The target is a cation diffusion facilitator family protein from Gammaproteobacteria, possibly just one domain of it. The site combines helices, strand residues and a short loop, offering small nonpolar side chains, exposed backbone and several arginines.

Target sequence: MLAFTAFLLARETKGLLIGEPAHAHVTDSLLRIAASDPDVRAANGVFTMQMGPNQVVAALSAEFEDSRTTPQIEACVGRIEAAAKQQHPELTALFIKPQTPETWRAQRAQIESGAKTE

The binder is a nanobody, numbered sequentially along its chain, and it starts as: QVQLVESGGGLVQPGGSLRLSCAASGSTGRVILSGWYRQAPGKQRELVAHITSDGSIEYADSVKGRFTISRDNAKNTVYLQMNSLKPEDTAVYYCNEQEEEDDDDGGGPTRIRTSWGQGTQVTVSS

Predicted complex (target, then binder):
């Protein structure tokens, strides 16, 4: 724990606040949780942001099965959020966006570009 | 695209056994998880068992000790051996597979695509 915290502080603080510095465990877990739901066709990716020492916010891009109704998608999102918070108590908020993989890739490229310039 | 075909379902008496098979074809990514889910009428689909590519296995509490999942990598087939079947095991059983697609340079987050079979009916009744 201490060496990990010192490593993060010794790295670029801007990179830690934007992108995915040391959140690989959370990111991989969120993708698997979403992909395990029968109403999800694919989990495209996850963006995370460290808001404080034990406070992470995440956005998950997912494709849902085409024949699902809005209430089914809402229930699916609720299941994923509940499972994610149970496994990752540091996760302050999880936002799940229905999205194609093409749109996700374009959005991620924009986010990464903004992190470098700001 | 991965296509999953289940077989081995049917009608069986309580206490009987069935072996489900799930043959996968058309894989274009790295398979990281294979598993079985089931859905009874009017209920949500629930996990029965899954096996990861590194060999880790998880079972639902309701089937532990009675069901065994295994994978034959040479045949790209996942099996579910179901023993001591109960009427409560009556459901449509779905094969599930998760594939990892690397959309990032340098080992960043990967996309996970999931695939489902069409389902095979298991009915436990006297």
């Amino acid at each position: 724990m201490l060496a990990f915290t010192a490593f993060l502080l010794a790295r670029e603080t801007k990179g830690l606040l934007i992108g995915e510095p040391a959140h690989a465990h959370v990111t991989d877990s969120l993708l698997r949780i979403a992909a395990s739901d029968p109403d999800v066709r694919a989990a495209n990716g996850v963006f995370t942001m460290q808001m404080g020492p034990n406070q992470v916010v995440a956005a998950l891009s997912a494709e849902f099965e085409d024949s699902r109704t809005t209430p089914q998608i809402e229930a699916c999102v609720g299941r994923i959020e509940a499972a994610a918070k149970q496994q990752h108590p540091e996760l302050t908020a999880l936002f799940i966006k229905p999205q194609t993989p093409e749109t996700w890739r374009a959005q991620r490229a924009q986010i990464e570009s903004g992190a470098k310039t700001e | 695209q991965v296509q999953l075909v289940e077989s081995g379902g049917g009608l069986v008496q309580p206490g009987g056994s069935l072996r489900l098979s799930c043959a996968a074809s058309g894989s274009t990514g790295r398979v990281i998880l294979s598993g079985w889910y089931r859905q009874a009428p009017g209920k949500q689909r629930e996990l029965v068992a899954h096996i990861t590519s590194d060999g880790s296995i998880e079972y639902a509490d309701s089937v532990k000790g009675r069901f065994t999942i295994s994978r034959d990598n040479a045949k790209n087939t996942v099996y579910l051996q179901m023993n001591s079947l109960k009427p409560e095991d009556t459901a449509v059983y779905y094969c599930n597979e998760q594939e990892e697609e690397d959309d990032d340079d340098g080992g960043g987050p990967t996309r996970i695509r999931t695939s489902w079979g069409q389902g095979t009916q298991v009915t436990v009744s006297s």

Every structure here is computed, and each substitution's effect is inferred from that modelling rather than measured. Each mutant is compared with the parent sequence, meaning the best binder design so far.

Is the R113Y mutant predicted to bind the target more poorly than the parent sequence? Yes, more poorly. R113, in the binder's CDR3 loop, only grazes the target's R41 and A42, yet the mutant cannot be placed reliably. Such faint contacts do not explain the setback.

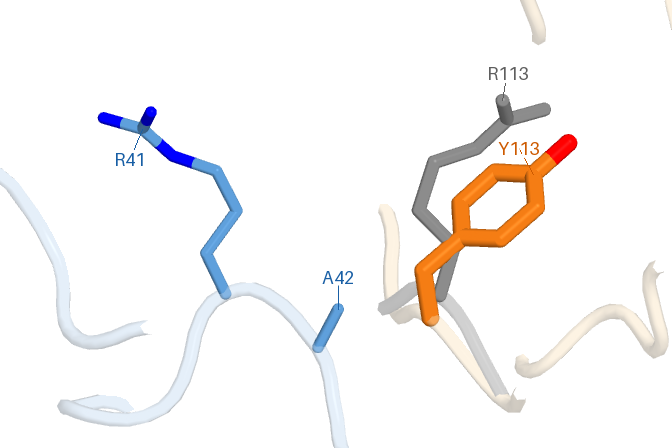
R113Y beside target R41 and A42, with the old side chain gray, the new one orange and target residues blue. Throughout, dashed lines are the polar contacts of just the one model drawn; the text goes by what most predictions agree on, which may be fewer bonds.

What happens to predicted binding when the binder carries P109I? It probably stays level. Proline and isoleucine both rest against the target's R108, so the proline ring seems unnecessary at this CDR3 position. The parent sequence is kept.

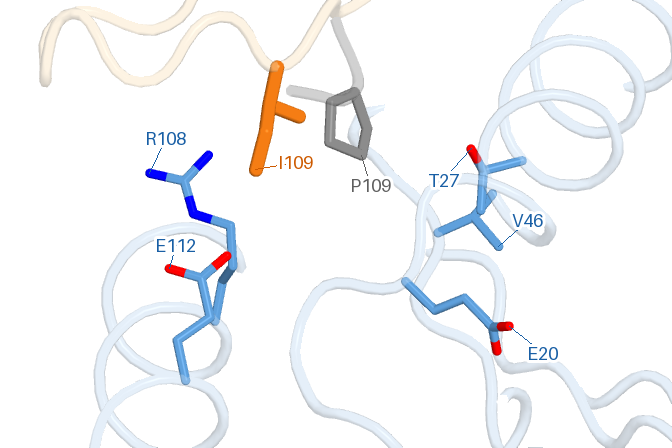
P109I with target residues including T27, V46 and R108.

Is predicted binding lower or higher after T110I+R111F+R113K+T114A? Lower, and no dependable pose emerges. In the parent's CDR3, R111 hydrogen-bonds to target N44 and forms a salt bridge with E63, T114 bonds to the target backbone at A35 and R41, and the other two residues make only glancing contact. Phenylalanine cannot supply arginine's polar bonds, but no single substitution can be blamed.

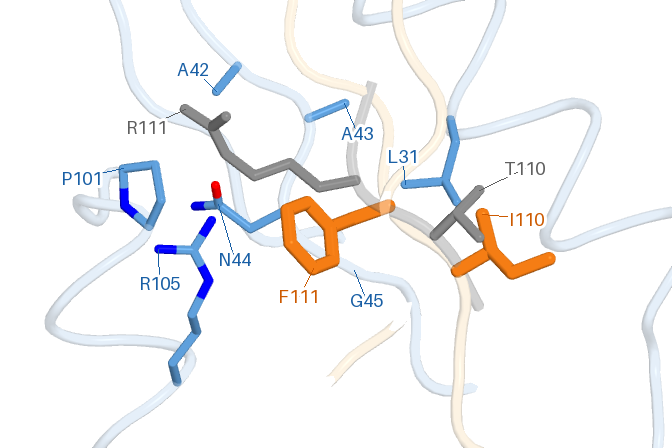
R111F and T110I near target L31, N44, P101 and R105.

Does I32V+P109S+I112Y+R113N make a poorer binder in the prediction? Yes, and again its placement is uncertain. The binder's I112 normally lies against target L31, R32 and A35 while pairing its backbone with A43. Tyrosine may be too bulky there, although the accompanying changes in CDR1 and CDR3 could also matter.

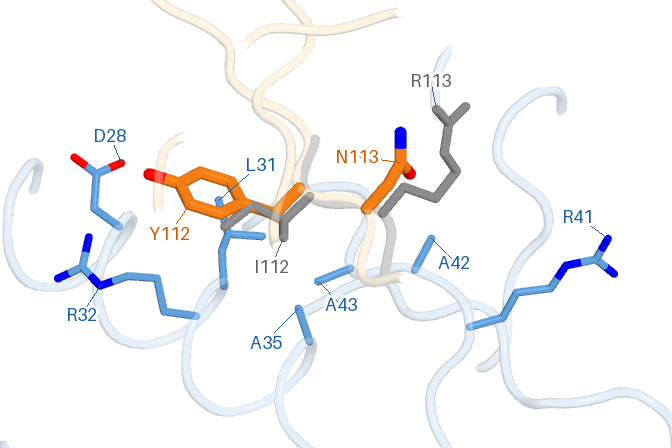
I112Y and R113N among target L31, R32, A35, R41, A42 and A43.

How does predicted binding respond to T114A alone? It improves greatly. Alanine gives up threonine's hydrogen bond to the backbone of target A35, but keeps the packing on A35 and the backbone pairing with R41. Binder P109 and I112 also ease away from target R108 and R32, respectively. A small nonpolar side chain may simply fit this spot better, a benefit that was hidden in the earlier combination. This mutant becomes the parent sequence.

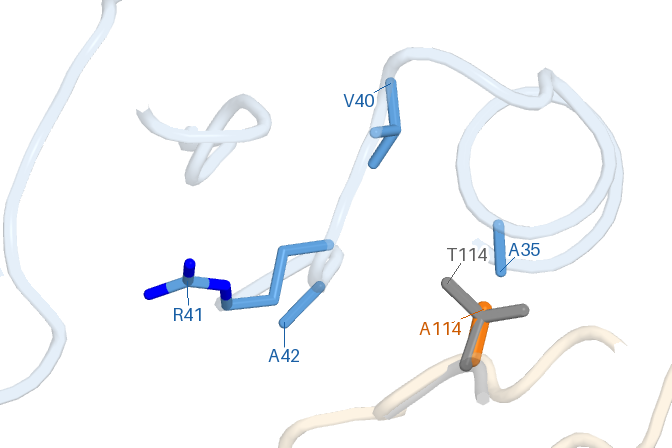
T114A beside target A35, V40, R41 and A42.

Is binding expected to be lower or higher after Q98F? Much lower, with no trustworthy pose. Q98, in CDR3, leans on target A35 and hydrogen-bonds to S36. Phenylalanine is bulkier and cannot make that bond, which suggests that this helix surface needs a slimmer, polar partner.

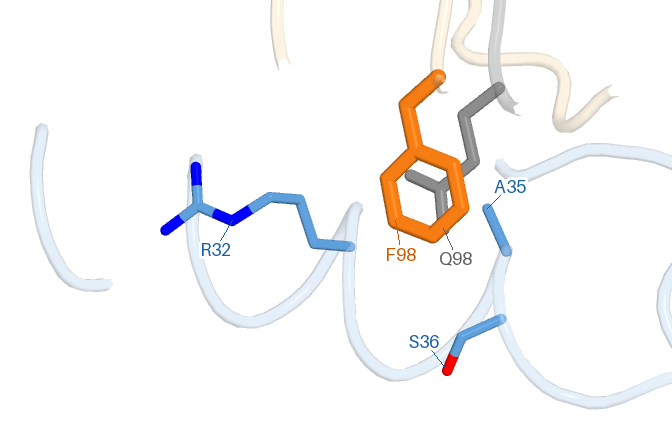
Q98F facing target R32, A35 and S36.

Is the N96H mutant a poorer predicted binder than the parent sequence? No, it is a better one. At the base of CDR3, asparagine just brushes target A35, and histidine brushes both A35 and S36. The ring may fill the edge of the interface more fully, though these light contacts explain little. H96 is carried forward.

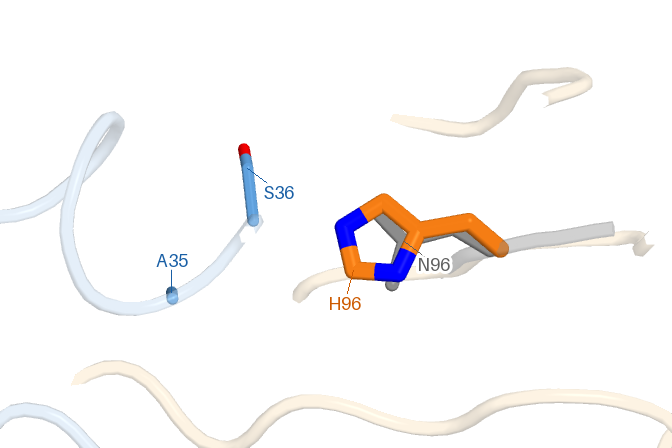
N96H next to target A35 and S36.

What happens to modelled binding with L33I+D103W? It probably improves. In CDR1, isoleucine meets target R32 just as leucine did. In CDR3, D103 had no lasting contact, whereas tryptophan spreads across target N44, P101, W104, R105 and R108. The binder's D104 gains a salt bridge to R105, D105 settles against that same arginine, and I112 regains target R32. A broad ring suits proline, aromatic and arginine surfaces, making W103 the likelier contributor, though it is not tested alone. Both substitutions are kept.

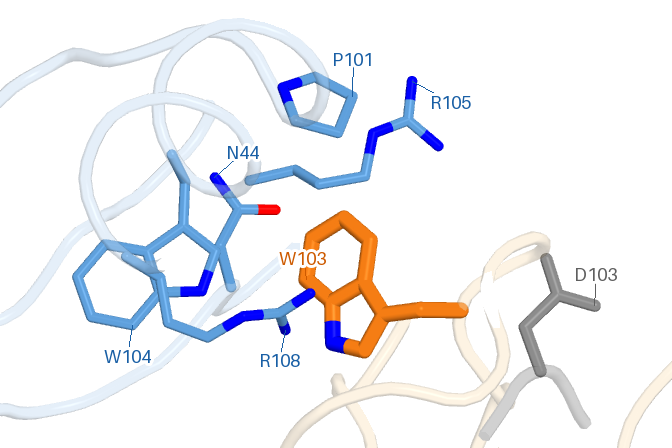
D103W with target N44, P101, W104, R105 and R108.

Is predicted binding lower or higher after P109T? Neither; it is essentially the same. A faint contact with target R108 gives way to one with T27, and the binder's framework Q44 stops packing on target R79. Position 109 again looks tolerant, and the parent sequence stands.

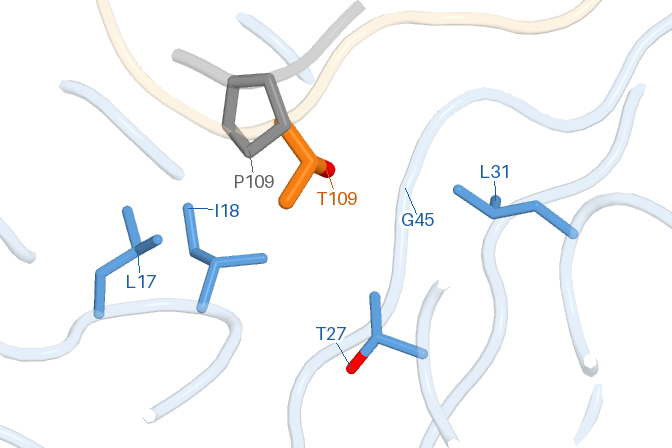
P109T with target residues including T27, L31 and G45.

Is D102G+P109T+T110D+I112V predicted to be a poorer binder? No, a better one. Valine keeps the packing on target L31 and A35 and the backbone bond to A43, while releasing R32. Binder position 102 remains out of steady contact, and T109 and D110 only skim target L31 and N44, with T109 also near T27. A snugger valine or a more flexible loop might help, but the contacts single out no cause. All four substitutions enter the parent sequence.

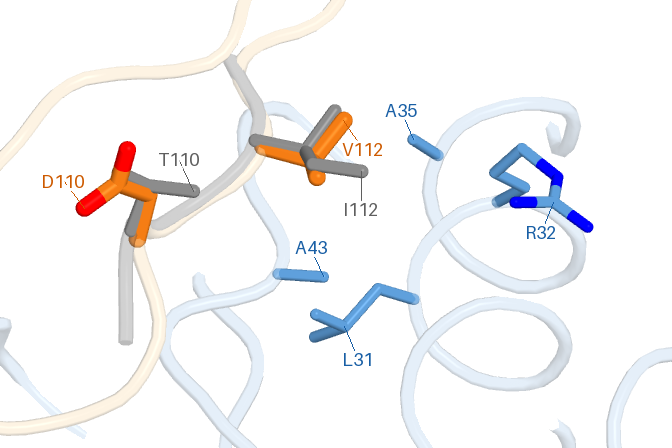
I112V and T110D near target L31, R32, A35 and A43.

What becomes of predicted binding with I32M+G108Q+R111E+R113Y? It deteriorates sharply, and the binder adopts a different pose. Binder residue 32 moves from target R32 to P21, and residue 111 leaves N44 and E63 for F47. The new Q108 pairs with target Q50, while Y113 lands on W104 and R108. Glutamate at 111 could be repelled by E63 in the old pose, but that is only one possible cause.

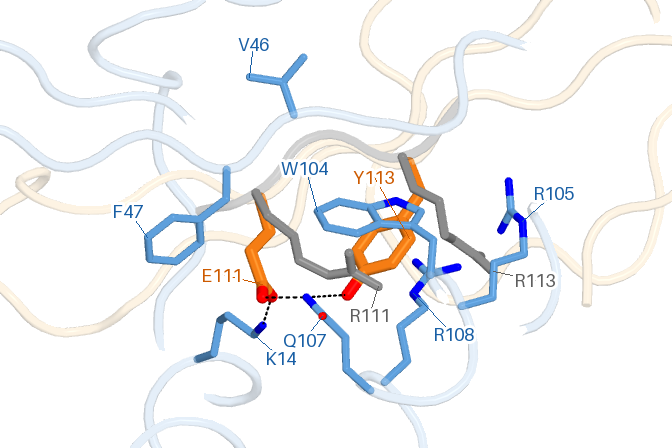
R111E and R113Y with target F47, W104 and R108, the old binder overlaid on the new pose.

Is modelled binding lower or higher after T109R+A114S? Lower. Arginine forms a salt bridge with target D28, and serine adds a hydrogen bond to the backbone of V40 while keeping alanine's contacts. However, binder Q44 loses a hydrogen bond to target R79. The result fits the idea that a hydroxyl is unwelcome at 114, though arginine may be responsible instead. New polar bonds evidently guarantee no gain.

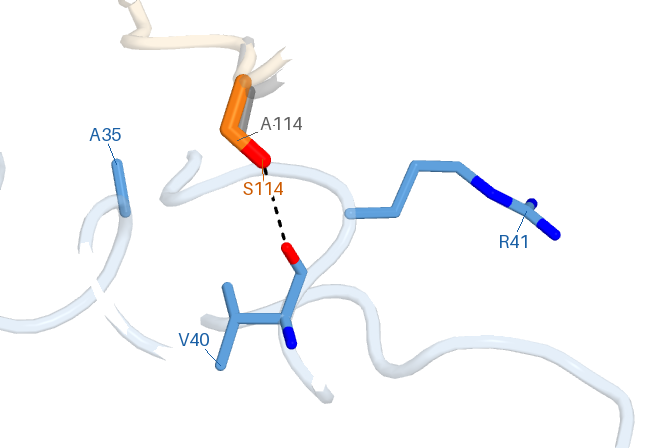
A114S beside target A35, V40 and R41.

Is the D105L+G107P mutant expected to bind more poorly than the parent sequence? Yes. Binder D105 lies against target R105 and forms a salt bridge with R108, whereas leucine makes no stable contact. G107's backbone hydrogen bond to R108 also disappears with proline. Binder Q98 gains contact with target R32, but W103 slips off N44 and P101, and Q44 loses its bond to R79. Lost charge, a stiffer loop or both plausibly loosen the hold on this arginine-rich helix.

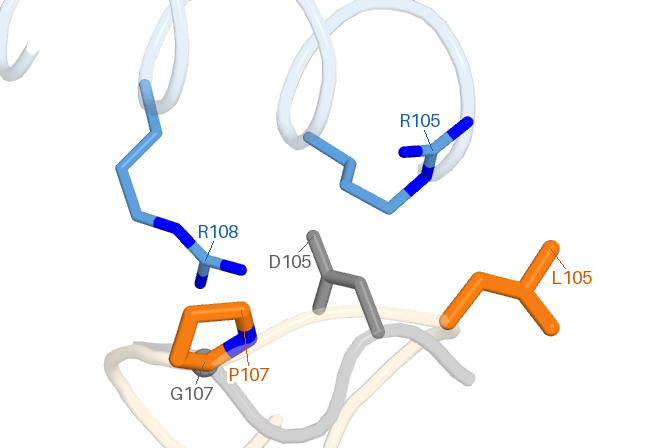
D105L and G107P facing target R105 and R108.

What does R111Q do to predicted binding? It probably stays level. Glutamine preserves the hydrogen bond to target N44 and packs against A42, while the E63 salt bridge goes, as does binder Q44's bond to target R79. The salt bridge therefore seems dispensable when a polar partner for N44 remains. The parent sequence retains R111.

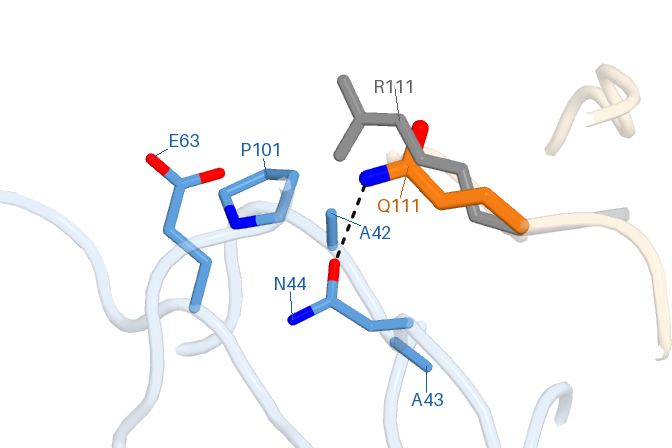
R111Q among target A42, A43, N44, E63 and P101.

Is predicted binding lower or higher after G108L+T109A+V112T+R113F? Far lower, and the pose shifts. T112 still pairs with the backbone of target A43 but no longer packs on L31 and A35. L108 and A109 make no steady contact, and F113 only grazes target R41 and A42. Binder Q44, D105 and G107 also lose contacts with target R79, R105 and R108, respectively. A hydroxyl on the nonpolar patch is a plausible culprit, as is a loop distorted by losing glycine.

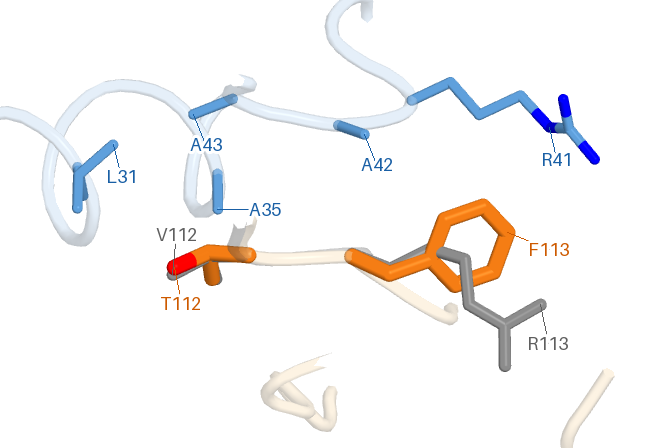
V112T and R113F near target L31, A35, R41, A42 and A43.

The best design overall carries L33I+N96H+D102G+D103W+P109T+T110D+I112V+T114A. It has a confidently modelled interface and is predicted to bind far better than the starting nanobody.

Its sequence is: QVQLVESGGGLVQPGGSLRLSCAASGSTGRVIISGWYRQAPGKQRELVAHITSDGSIEYADSVKGRFTISRDNAKNTVYLQMNSLKPEDTAVYYCHEQEEEGWDDGGGTDRVRASWGQGTQVTVSS

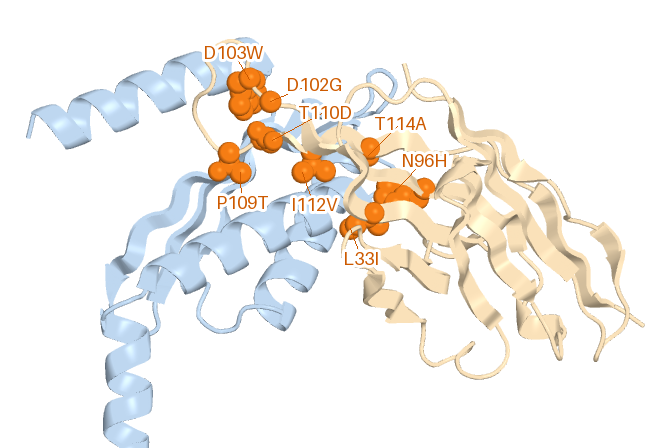
The final complex, with the target pale blue, the binder pale orange and side chains that differ from the start as orange spheres.

What does this target want from a binder? The predictions favor a CDR3 that pairs its backbone with target A43 and R41, presenting a compact hydrophobic side chain at 112 to L31 and A35 and, most clearly, alanine at 114 to A35. They favor glutamine at 98 for target S36, histidine at 96 nearby, and arginine or glutamine at 111 for target N44. The target helix spanning P101 to R108 appears to suit tryptophan at 103, aspartates at 104 and 105, and glycine at 107. Around this core, binder I32 and I33 cover target R32, R45 and W116 rest on P38, and Y37 and Q44 bond to S36 and R79.

Binder position 109 accepts proline, isoleucine or threonine. The predictions argue against phenylalanine at 98, tyrosine at 113 and threonine at 114. Less certainly, because they appear only in combinations, the other changes to avoid are a bulky or polar residue at 112, an acidic or aromatic one at 111, serine at 114, and replacing D105 or the glycines at 107 and 108.